A tryptophan in a loop just past a helix lay at the heart of the binding site on the target, a TonB C-terminal domain-containing protein from Hyphomicrobiales. The binder was a 119-residue nanobody. All structures were computed rather than measured, so every effect on binding is a prediction.

Target sequence: MKRFALFGAAALFFCASSHPGFAQEKSCRQNNPVNTLEAMWDALGRCWQAPVGSKGMEVTVRFSLKRDGSLYGKPQITWLKKDGSERERKDFVASVFGALETVLPIPFTESMGKAVAGRPLTIRFSSRDPNEKTL

Starting nanobody: QVQLVESGGGLVQAGGSLRLSCAASGSTFKIIRSGWYRQAPGKQRELVAAIRKGQGKNYADSVKGRFTISRDNAKNTVYLQMNSLKPGDTAVYYCNLLPQEDGDFTIYWGQGTQVTVSS

Folding the sequences together gives this model.
Amino acid sequence: MKRFALFGAAALFFCASSHPGFAQEKSCRQNNPVNTLEAMWDALGRCWQAPVGSKGMEVTVRFSLKRDGSLYGKPQITWLKKDGSERERKDFVASVFGALETVLPIPFTESMGKAVAGRPLTIRFSSRDPNEKTL
Amino acid sequence: QVQLVESGGGLVQAGGSLRLSCAASGSTFKIIRSGWYRQAPGKQRELVAAIRKGQGKNYADSVKGRFTISRDNAKNTVYLQMNSLKPGDTAVYYCNLLPQEDGDFTIYWGQGTQVTVSS
Repeated sequence: MKRFALFGAAALFFCASSHPGFAQEKSCRQNNPVNTLEAMWDALGRCWQAPVGSKGMEVTVRFSLKRDGSLYGKPQITWLKKDGSERERKDFVASVFGALETVLPIPFTESMGKAVAGRPLTIRFSSRDPNEKTL
Repeated sequence: QVQLVESGGGLVQAGGSLRLSCAASGSTFKIIRSGWYRQAPGKQRELVAAIRKGQGKNYADSVKGRFTISRDNAKNTVYLQMNSLKPGDTAVYYCNLLPQEDGDFTIYWGQGTQVTVSS
């Protein structure tokens, strides 16, 4: 949910009202077939952008994929860190679900799809500032 | 633990150039995505440029054609080449990065480096 702030002064976006301005985020999708766990994890994270100001936020999401790389059912939140405001937590969760919606389906090879199908995936999404110094 | 070192900021006259660097160190890791954000006084932090492993680059409209993001995988370093700088580019610039880890997507933010463009 990185709001439409990037569109403020640059252009008039009539279309942005029904889509939150992530049209170019589809360029982040994996195009070539995925045949390794490393490539699957790269693809799953590739479209995620944490909201500005999300330091300290954390959510854990659980879901499964079908053989064709699409969702099997709906993703579920299994843990949400109570940090920040309710609005900030909602924005953080929306960024995660939006990223999953954008990146899926993953284009698995036949062998990788068979190996992954139906297996639960549990993924933690966190935003941290390990080098931040108090002013 | 991951450490980010940002460098390359400073004071420059309008029309000048700067090259920002964001070097990651710590545990062995691979980077899925990196980005540069900026925050001017009294404003919200905004995305300037992003680069993704094996994929293209994204730029804010206000910097397109003037700024170039790039990555040196051997040095685990992300660069932002800033040309034709304008006073409106004055801000603290922050990098972030997303390491690849199985089931654990953690975005790390840098501490920021000041860029000041005088008229």

Numbering runs sequentially along each chain, not by an antibody scheme. At the start, the binder's CDR3 ran alongside a target strand, bonding backbone to backbone with Arg124, Ser126 and, just beyond it, Arg128. It also covered target Trp48 and the helix bearing Glu38, Trp41 and Asp42. Each trial changed the baseline, the best nanobody so far.

## Trial 1: positions 53, 100 and 105

The changes were lysine 53 to glutamine, glutamine 100 to threonine and phenylalanine 105 to tyrosine. Lys53 in CDR2 had formed a salt bridge with target Asp42, which Gln100 also touched. Phe105 had nestled among target Trp41, Leu44, Gly45, Trp48, Ile123 and Phe125.

Of the two designs, the better predicted binder was the baseline, by far. The variant could not be placed reliably. A lost charge pair or a hydroxyl in a hydrophobic pocket may have contributed.

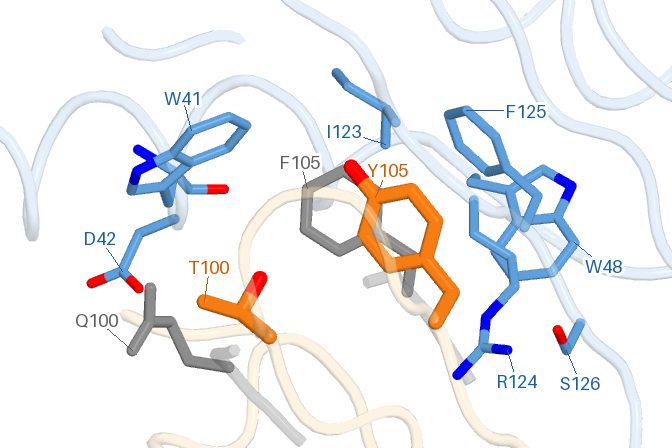
Phenylalanine 105 to tyrosine and glutamine 100 to threonine, overlaid on the earlier pose, with old side chains gray, new ones orange and target residues, including Trp41, Asp42 and Trp48, blue. Here and below, any dashes link polar atoms that lie close in one sampled model; the text counts only contacts that most of the models share.

## Trial 2: position 106

Threonine 106 to glutamate replaced a residue resting against target Ser126 and Arg128. The change left the modelled hold looser than the baseline's. Glu106 formed salt bridges with target Arg124 and Arg128, so the contacts did not explain the loss.

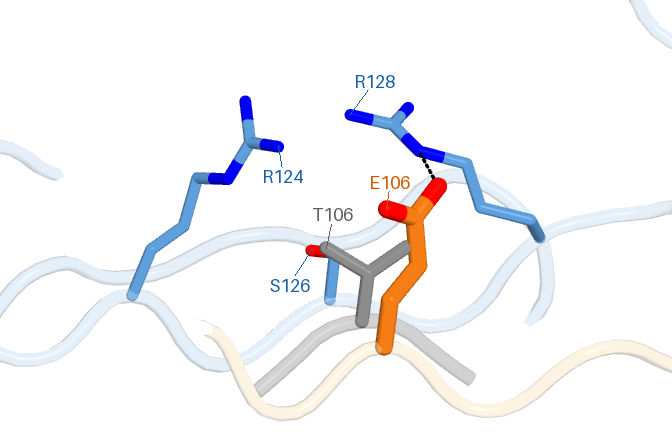
Threonine 106 to glutamate, beside target Arg124, Ser126 and Arg128.

## Trial 3: position 107

Isoleucine 107 to tryptophan enlarged a CDR3 side chain lying on target Trp48 and Ala50. With this change, recognition of the target was predicted to improve greatly, and the variant became the baseline.

Trp107 kept those contacts and the backbone bonds to target Ser126 and Arg128, and reached Gln49 and Ser127 as the pose shifted. The broad indole probably spanned the space between loop and strand better.

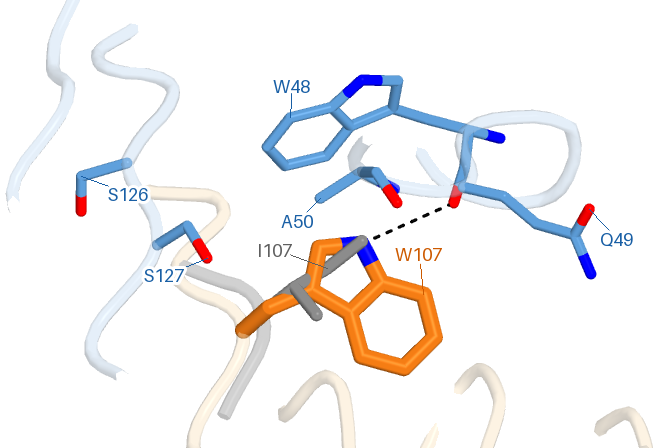
Isoleucine 107 to tryptophan, with target Trp48, Gln49, Ala50 and Ser127.

## Trial 4: positions 53 and 106

Lysine 53 to glutamate came with threonine 106 to asparagine. Lys53 had paired with target Asp42, while Thr106 had hydrogen-bonded to target Ser126 and touched Arg128.

This form was predicted to grip far less tightly. Asn106 preserved the threonine's contacts, but Glu53 only grazed target Asp42 and Arg46. Setting acid against acid was the likelier cause, though it was not tested alone.

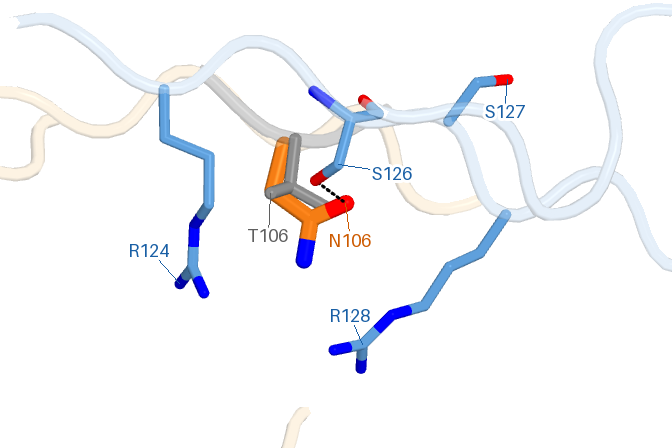
Threonine 106 to asparagine, near target Ser126 and Arg128.

## Trial 5: position 106

Threonine 106 to glutamate returned, now beside Trp107, where the threonine had contacted target Ser126 and Arg128. The computed interaction was strongly disfavoured. Glu106 again bridged to target Arg124 and Arg128 but lacked the hydrogen bond to Ser126. In this setting, the charge pairs may not have repaid the cost of stripping water from them.

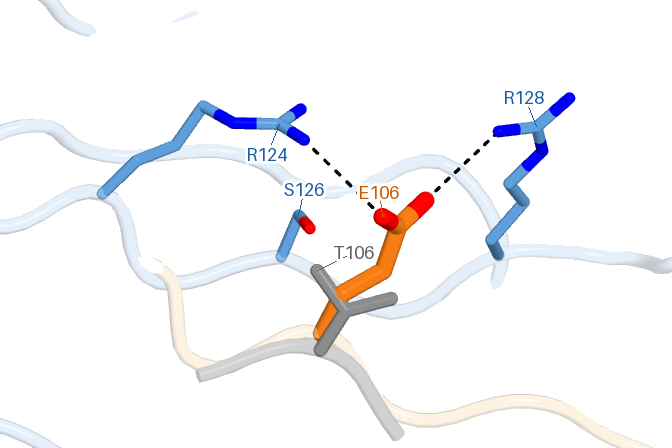
Threonine 106 to glutamate, with target Arg124, Ser126 and Arg128.

## Trial 6: positions 106 to 108

The changes were threonine 106 to tyrosine, tryptophan 107 to leucine and tyrosine 108 to aspartate. The old residues had together covered target Trp48 to Ala50 and Ser126 to Arg128.

Predicted recognition was far poorer than in the baseline, and no dependable pose emerged. Losing the rings at 107 and 108 plausibly mattered, but the effects could not be separated.

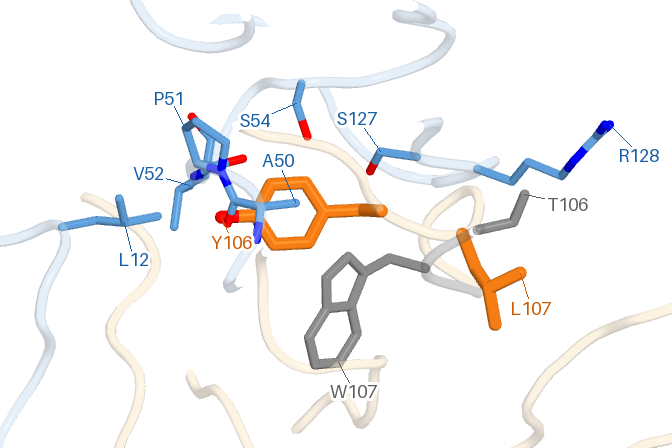
Tryptophan 107 to leucine and threonine 106 to tyrosine, overlaid on the earlier pose near target Ala50, Pro51, Ser127 and Arg128.

## Trial 7: positions 105 and 107

Phenylalanine 105 to leucine and tryptophan 107 to phenylalanine shrank side chains that both touched target Trp48. Between baseline and variant, the baseline was expected to bind much better. The variant's placement was too uncertain for contacts to show which change was responsible.

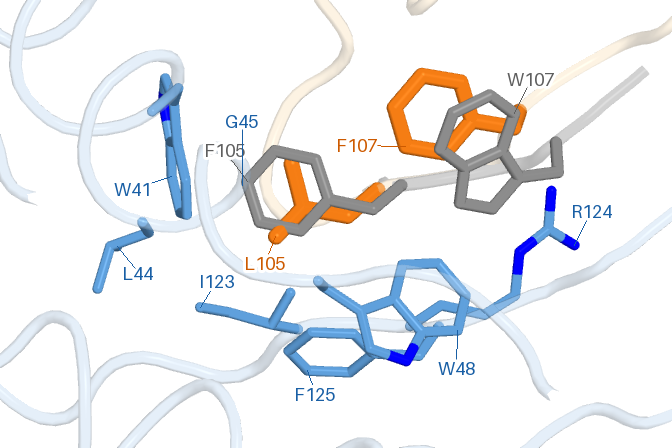
Phenylalanine 105 to leucine and tryptophan 107 to phenylalanine, with target Trp41, Trp48, Ile123 and Phe125.

## Trial 8: position 108

Tyrosine 108 to aspartate, made alone, removed a ring that leaned on target Arg128. It left the predicted hold far looser, with no well-defined pose. Aromatic rings can lie against arginine's flat guanidinium group, and a short acid was apparently no substitute.

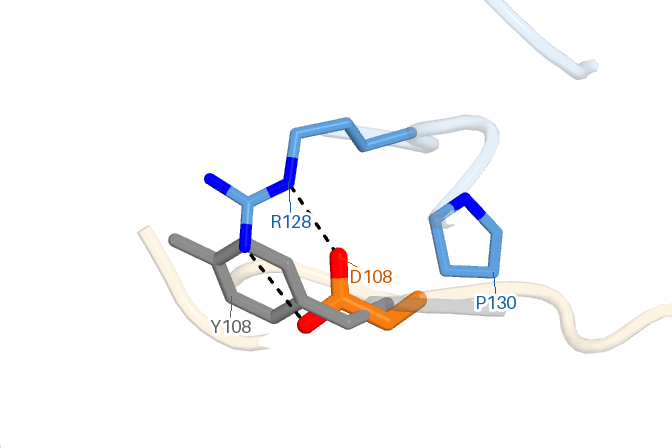
Tyrosine 108 to aspartate, beside target Arg128 and Pro130.

## Trial 9: positions 100 and 104

Glutamine 100 to arginine accompanied aspartate 104 to threonine. Gln100 had touched target Asp42 and bonded to the backbone of Glu38, while Asp104 had formed a salt bridge with target Arg124.

Once both were made, computed recognition improved, and the variant became the baseline. Arg100 paired with target Glu38 and lay along Trp41 and Asp42. Thr104 hydrogen-bonded to the backbone of target Arg124. A long cation probably suited the acidic helix face, although either change could have supplied the gain.

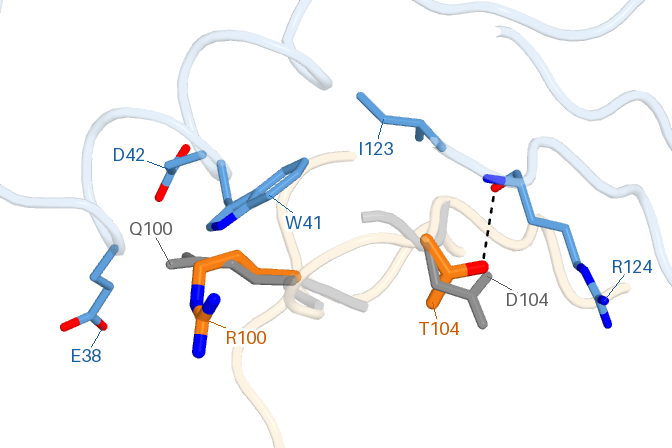
Glutamine 100 to arginine and aspartate 104 to threonine, with target Glu38, Trp41, Asp42 and Arg124.

## Trial 10: position 32

Isoleucine 32 to tyrosine altered a CDR1 residue seated on target Gly45 and Arg46. The tyrosine form gripped far less tightly in the model.

Tyr32 bonded to the backbone of target Asp42 but gave up the packing. The salt bridges from binder Lys30 and Lys53 to target Glu38 and Asp42 also vanished, suggesting that the ring was too bulky against the helix.

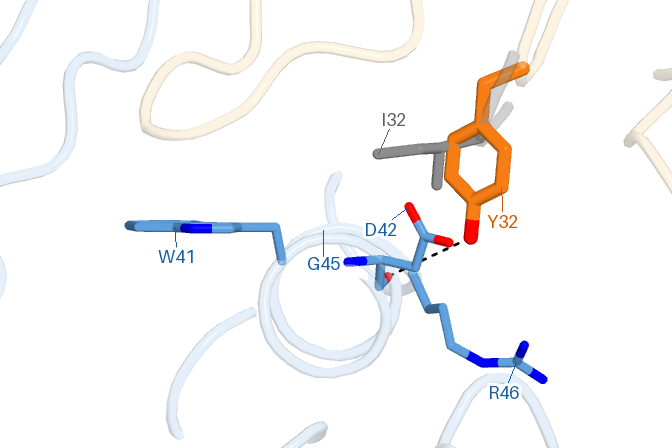
Isoleucine 32 to tyrosine, with target Asp42, Gly45 and Arg46.

## Trial 11: positions 100 to 102

The changes were arginine 100 to lysine, glutamate 101 to serine and aspartate 102 to leucine. Arg100 had spanned target Glu38, Trp41 and Asp42. Asp102 had rested on that same tryptophan, which Glu101 only brushed.

Under this variant, the predicted interaction was heavily disfavoured. Lys100 kept the salt bridge but no longer reached target Trp41 or Asp42, while Ser101 and Leu102 matched their predecessors' contacts. Binder Lys30 also lost target Glu38. Arginine's broader reach may have been the missing element.

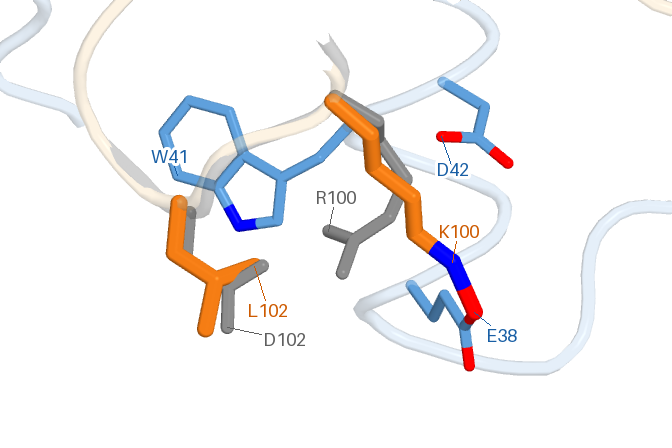
Arginine 100 to lysine and aspartate 102 to leucine, near target Glu38, Trp41 and Asp42.

## Trial 12: position 107

Tryptophan 107 to phenylalanine trimmed the ring then touching target Trp48, Ala50 and Ser127. Modelled recognition was much poorer than in the baseline. The pose shifted, and Phe107 held its backbone bonds and the target's Trp48 loop but missed Ser127. Aromatic character alone seemed insufficient to replace the indole.

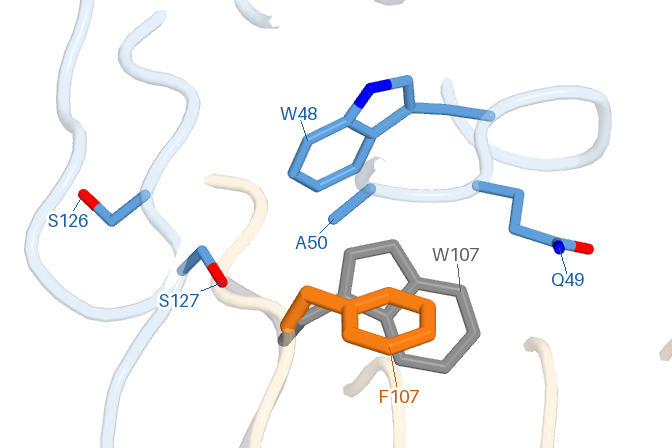
Tryptophan 107 to phenylalanine, with target Trp48, Ala50 and Ser127.

## Trial 13: positions 57 and 107

Lysine 57 to tyrosine was combined with tryptophan 107 to serine. Lys57 in CDR2 had made no lasting contact, whereas Trp107 had met target Trp48, Ala50 and Ser127.

Of the two designs, the baseline was the better predicted binder. Tyr57 found no stable partner, and in a shifted pose Ser107 kept its backbone bonds but packed only against target Trp48. Reduced packing probably hurt, though the contacts did not explain why the loss was milder than with phenylalanine.

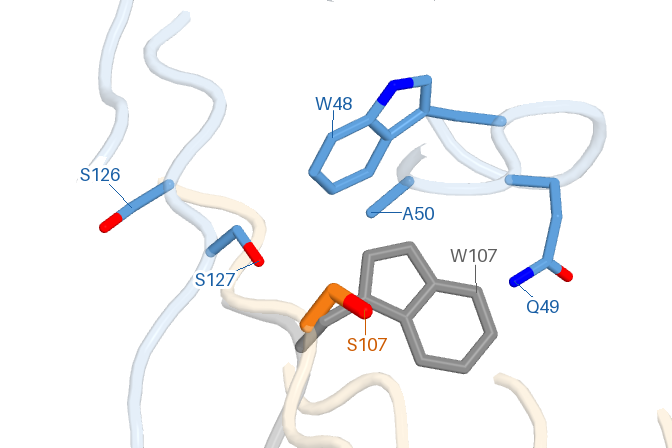
Tryptophan 107 to serine, with target Trp48, Ala50 and Ser127.

## Trial 14: positions 30, 52 and 103

The changes were lysine 30 to serine, arginine 52 to phenylalanine and glycine 103 to lysine. The old residues had, respectively, paired with target Glu38, touched Cys28 and bonded backbone to backbone with Arg124.

Together the changes left the predicted hold tighter, giving a new baseline with a shifted pose. Phe52 lay against target Ser27, Cys28 and Arg46, and Lys103 kept the backbone bond while reaching target Trp41. Ser30 made no salt bridge, a loss the added packing may have outweighed.

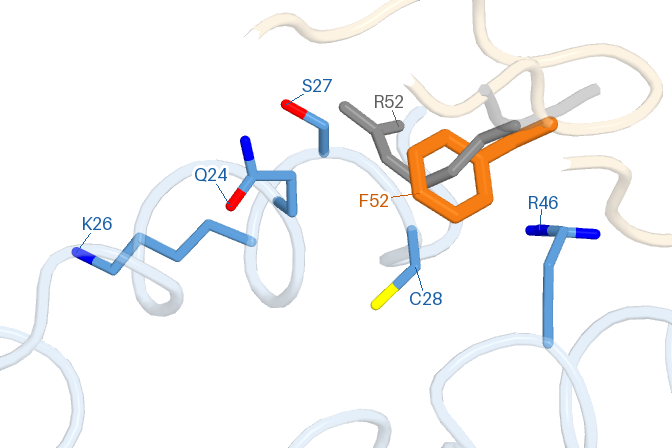
Arginine 52 to phenylalanine, with target Ser27, Cys28 and Arg46.

## Trial 15: positions 99, 105 and 106

This trial combined proline 99 to glutamine, phenylalanine 105 to leucine and threonine 106 to glutamate. Pro99 had lacked a steady partner. Phe105 had touched target Trp41, Gly45, Ile123 and Phe125, and Thr106 had touched target Ser126 and Arg128.

With these changes, recognition was predicted to improve, and all were carried forward. Leu105 exchanged target Trp41 for Trp48, Glu106 rested on target Arg128 without a salt bridge, and Gln99 remained unengaged. Binder framework residues Tyr37 and Arg45 gained target Phe22.

Leu105 and Glu106 had each appeared in losing variants. Removing the proline, or the earlier shift in pose, may have accommodated them, but neither idea was tested alone.

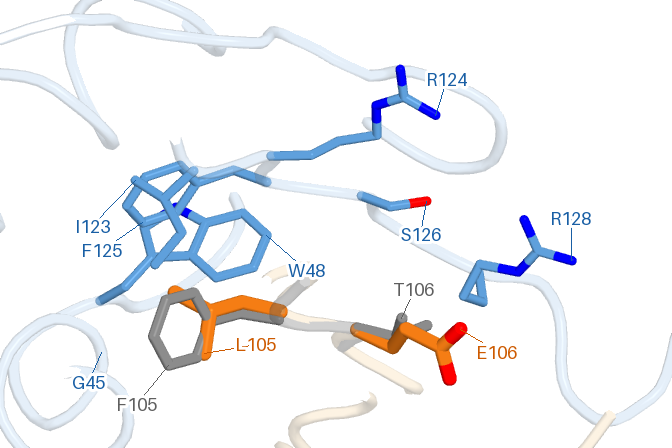
Phenylalanine 105 to leucine and threonine 106 to glutamate, with target Trp48, Ile123, Phe125 and Arg128.

## Trial 16: position 104

Threonine 104 to serine removed a methyl group from a residue lying against target Arg124. The serine form was predicted to grip about as tightly, and the baseline stayed. Ser104 hydrogen-bonded to that arginine, while binder Leu105 lost target Trp48, perhaps an even trade.

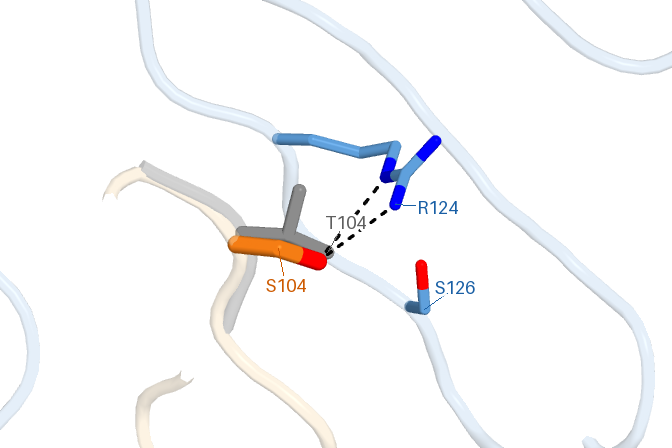
Threonine 104 to serine, beside target Arg124 and Ser126.

## Trial 17: positions 98 and 105

Leucine 98 to serine came with leucine 105 to isoleucine. Both leucines had touched target Gly45 and Trp48, and Leu105 had also reached target Ile123 and Phe125.

The computed interaction was essentially unaffected, so the baseline was kept. Ile105 reproduced the leucine's contacts, while Ser98 made no lasting ones. Packing at 98 seemed dispensable here, or was offset by adjustments elsewhere.

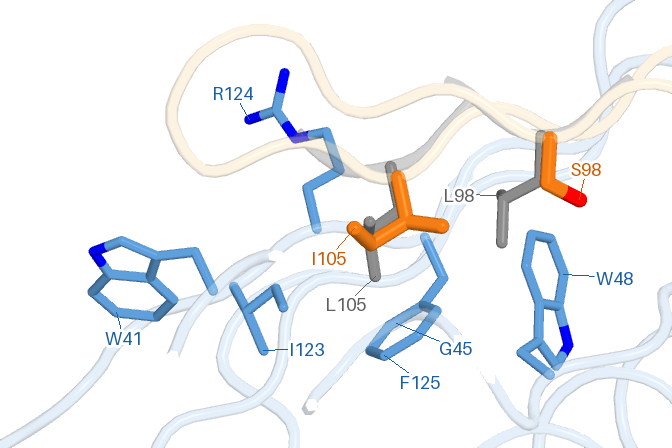
Leucine 105 to isoleucine and leucine 98 to serine, with target Gly45, Trp48, Ile123 and Phe125.

## The resulting design

The best design came from trial 15. It was predicted to bind far better than the start, with a confidently modelled interface. Its new residues were Ser30, Phe52, Gln99, Arg100, Lys103, Thr104, Leu105, Glu106 and Trp107.

Final nanobody: QVQLVESGGGLVQAGGSLRLSCAASGSTFSIIRSGWYRQAPGKQRELVAAIFKGQGKNYADSVKGRFTISRDNAKNTVYLQMNSLKPGDTAVYYCNLLQREDKTLEWYWGQGTQVTVSS

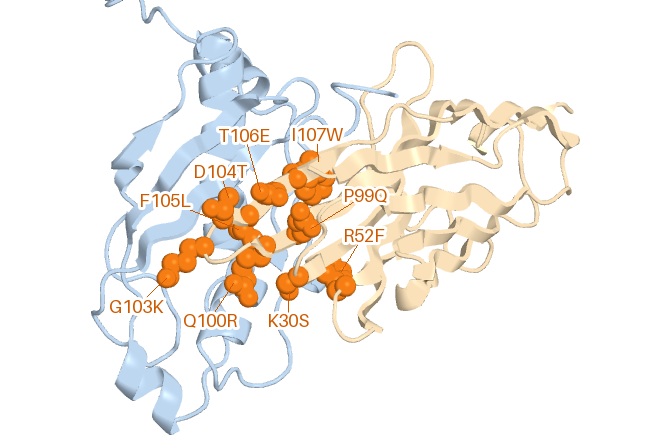
The whole final complex, with the target pale blue, the binder pale orange and side chains that differ from the start as orange spheres.

## What the predictions favoured

The predictions favoured a CDR3 whose backbone paired with target Arg124, Ser126 and Arg128 while its side chains packed around Trp48. Single changes gave the clearest support to tryptophan at binder position 107, tyrosine at 108 against target Arg128, and isoleucine at 32 against the helix. Position 105 suited a hydrophobic residue, with leucine or isoleucine acceptable in the later designs.

Evidence from combined changes pointed to binder Lys53 and Arg100 facing target Asp42 and Glu38, and to phenylalanine at 52 near target Cys28. Position 104 accepted either threonine or serine.

The predictions argued against smaller residues at 107, aspartate at 108, a bulky ring at 32 and, less directly, an acid at 53. Glutamate at 106 was best avoided as a lone change, since predicted binding fell even when it made new salt bridges.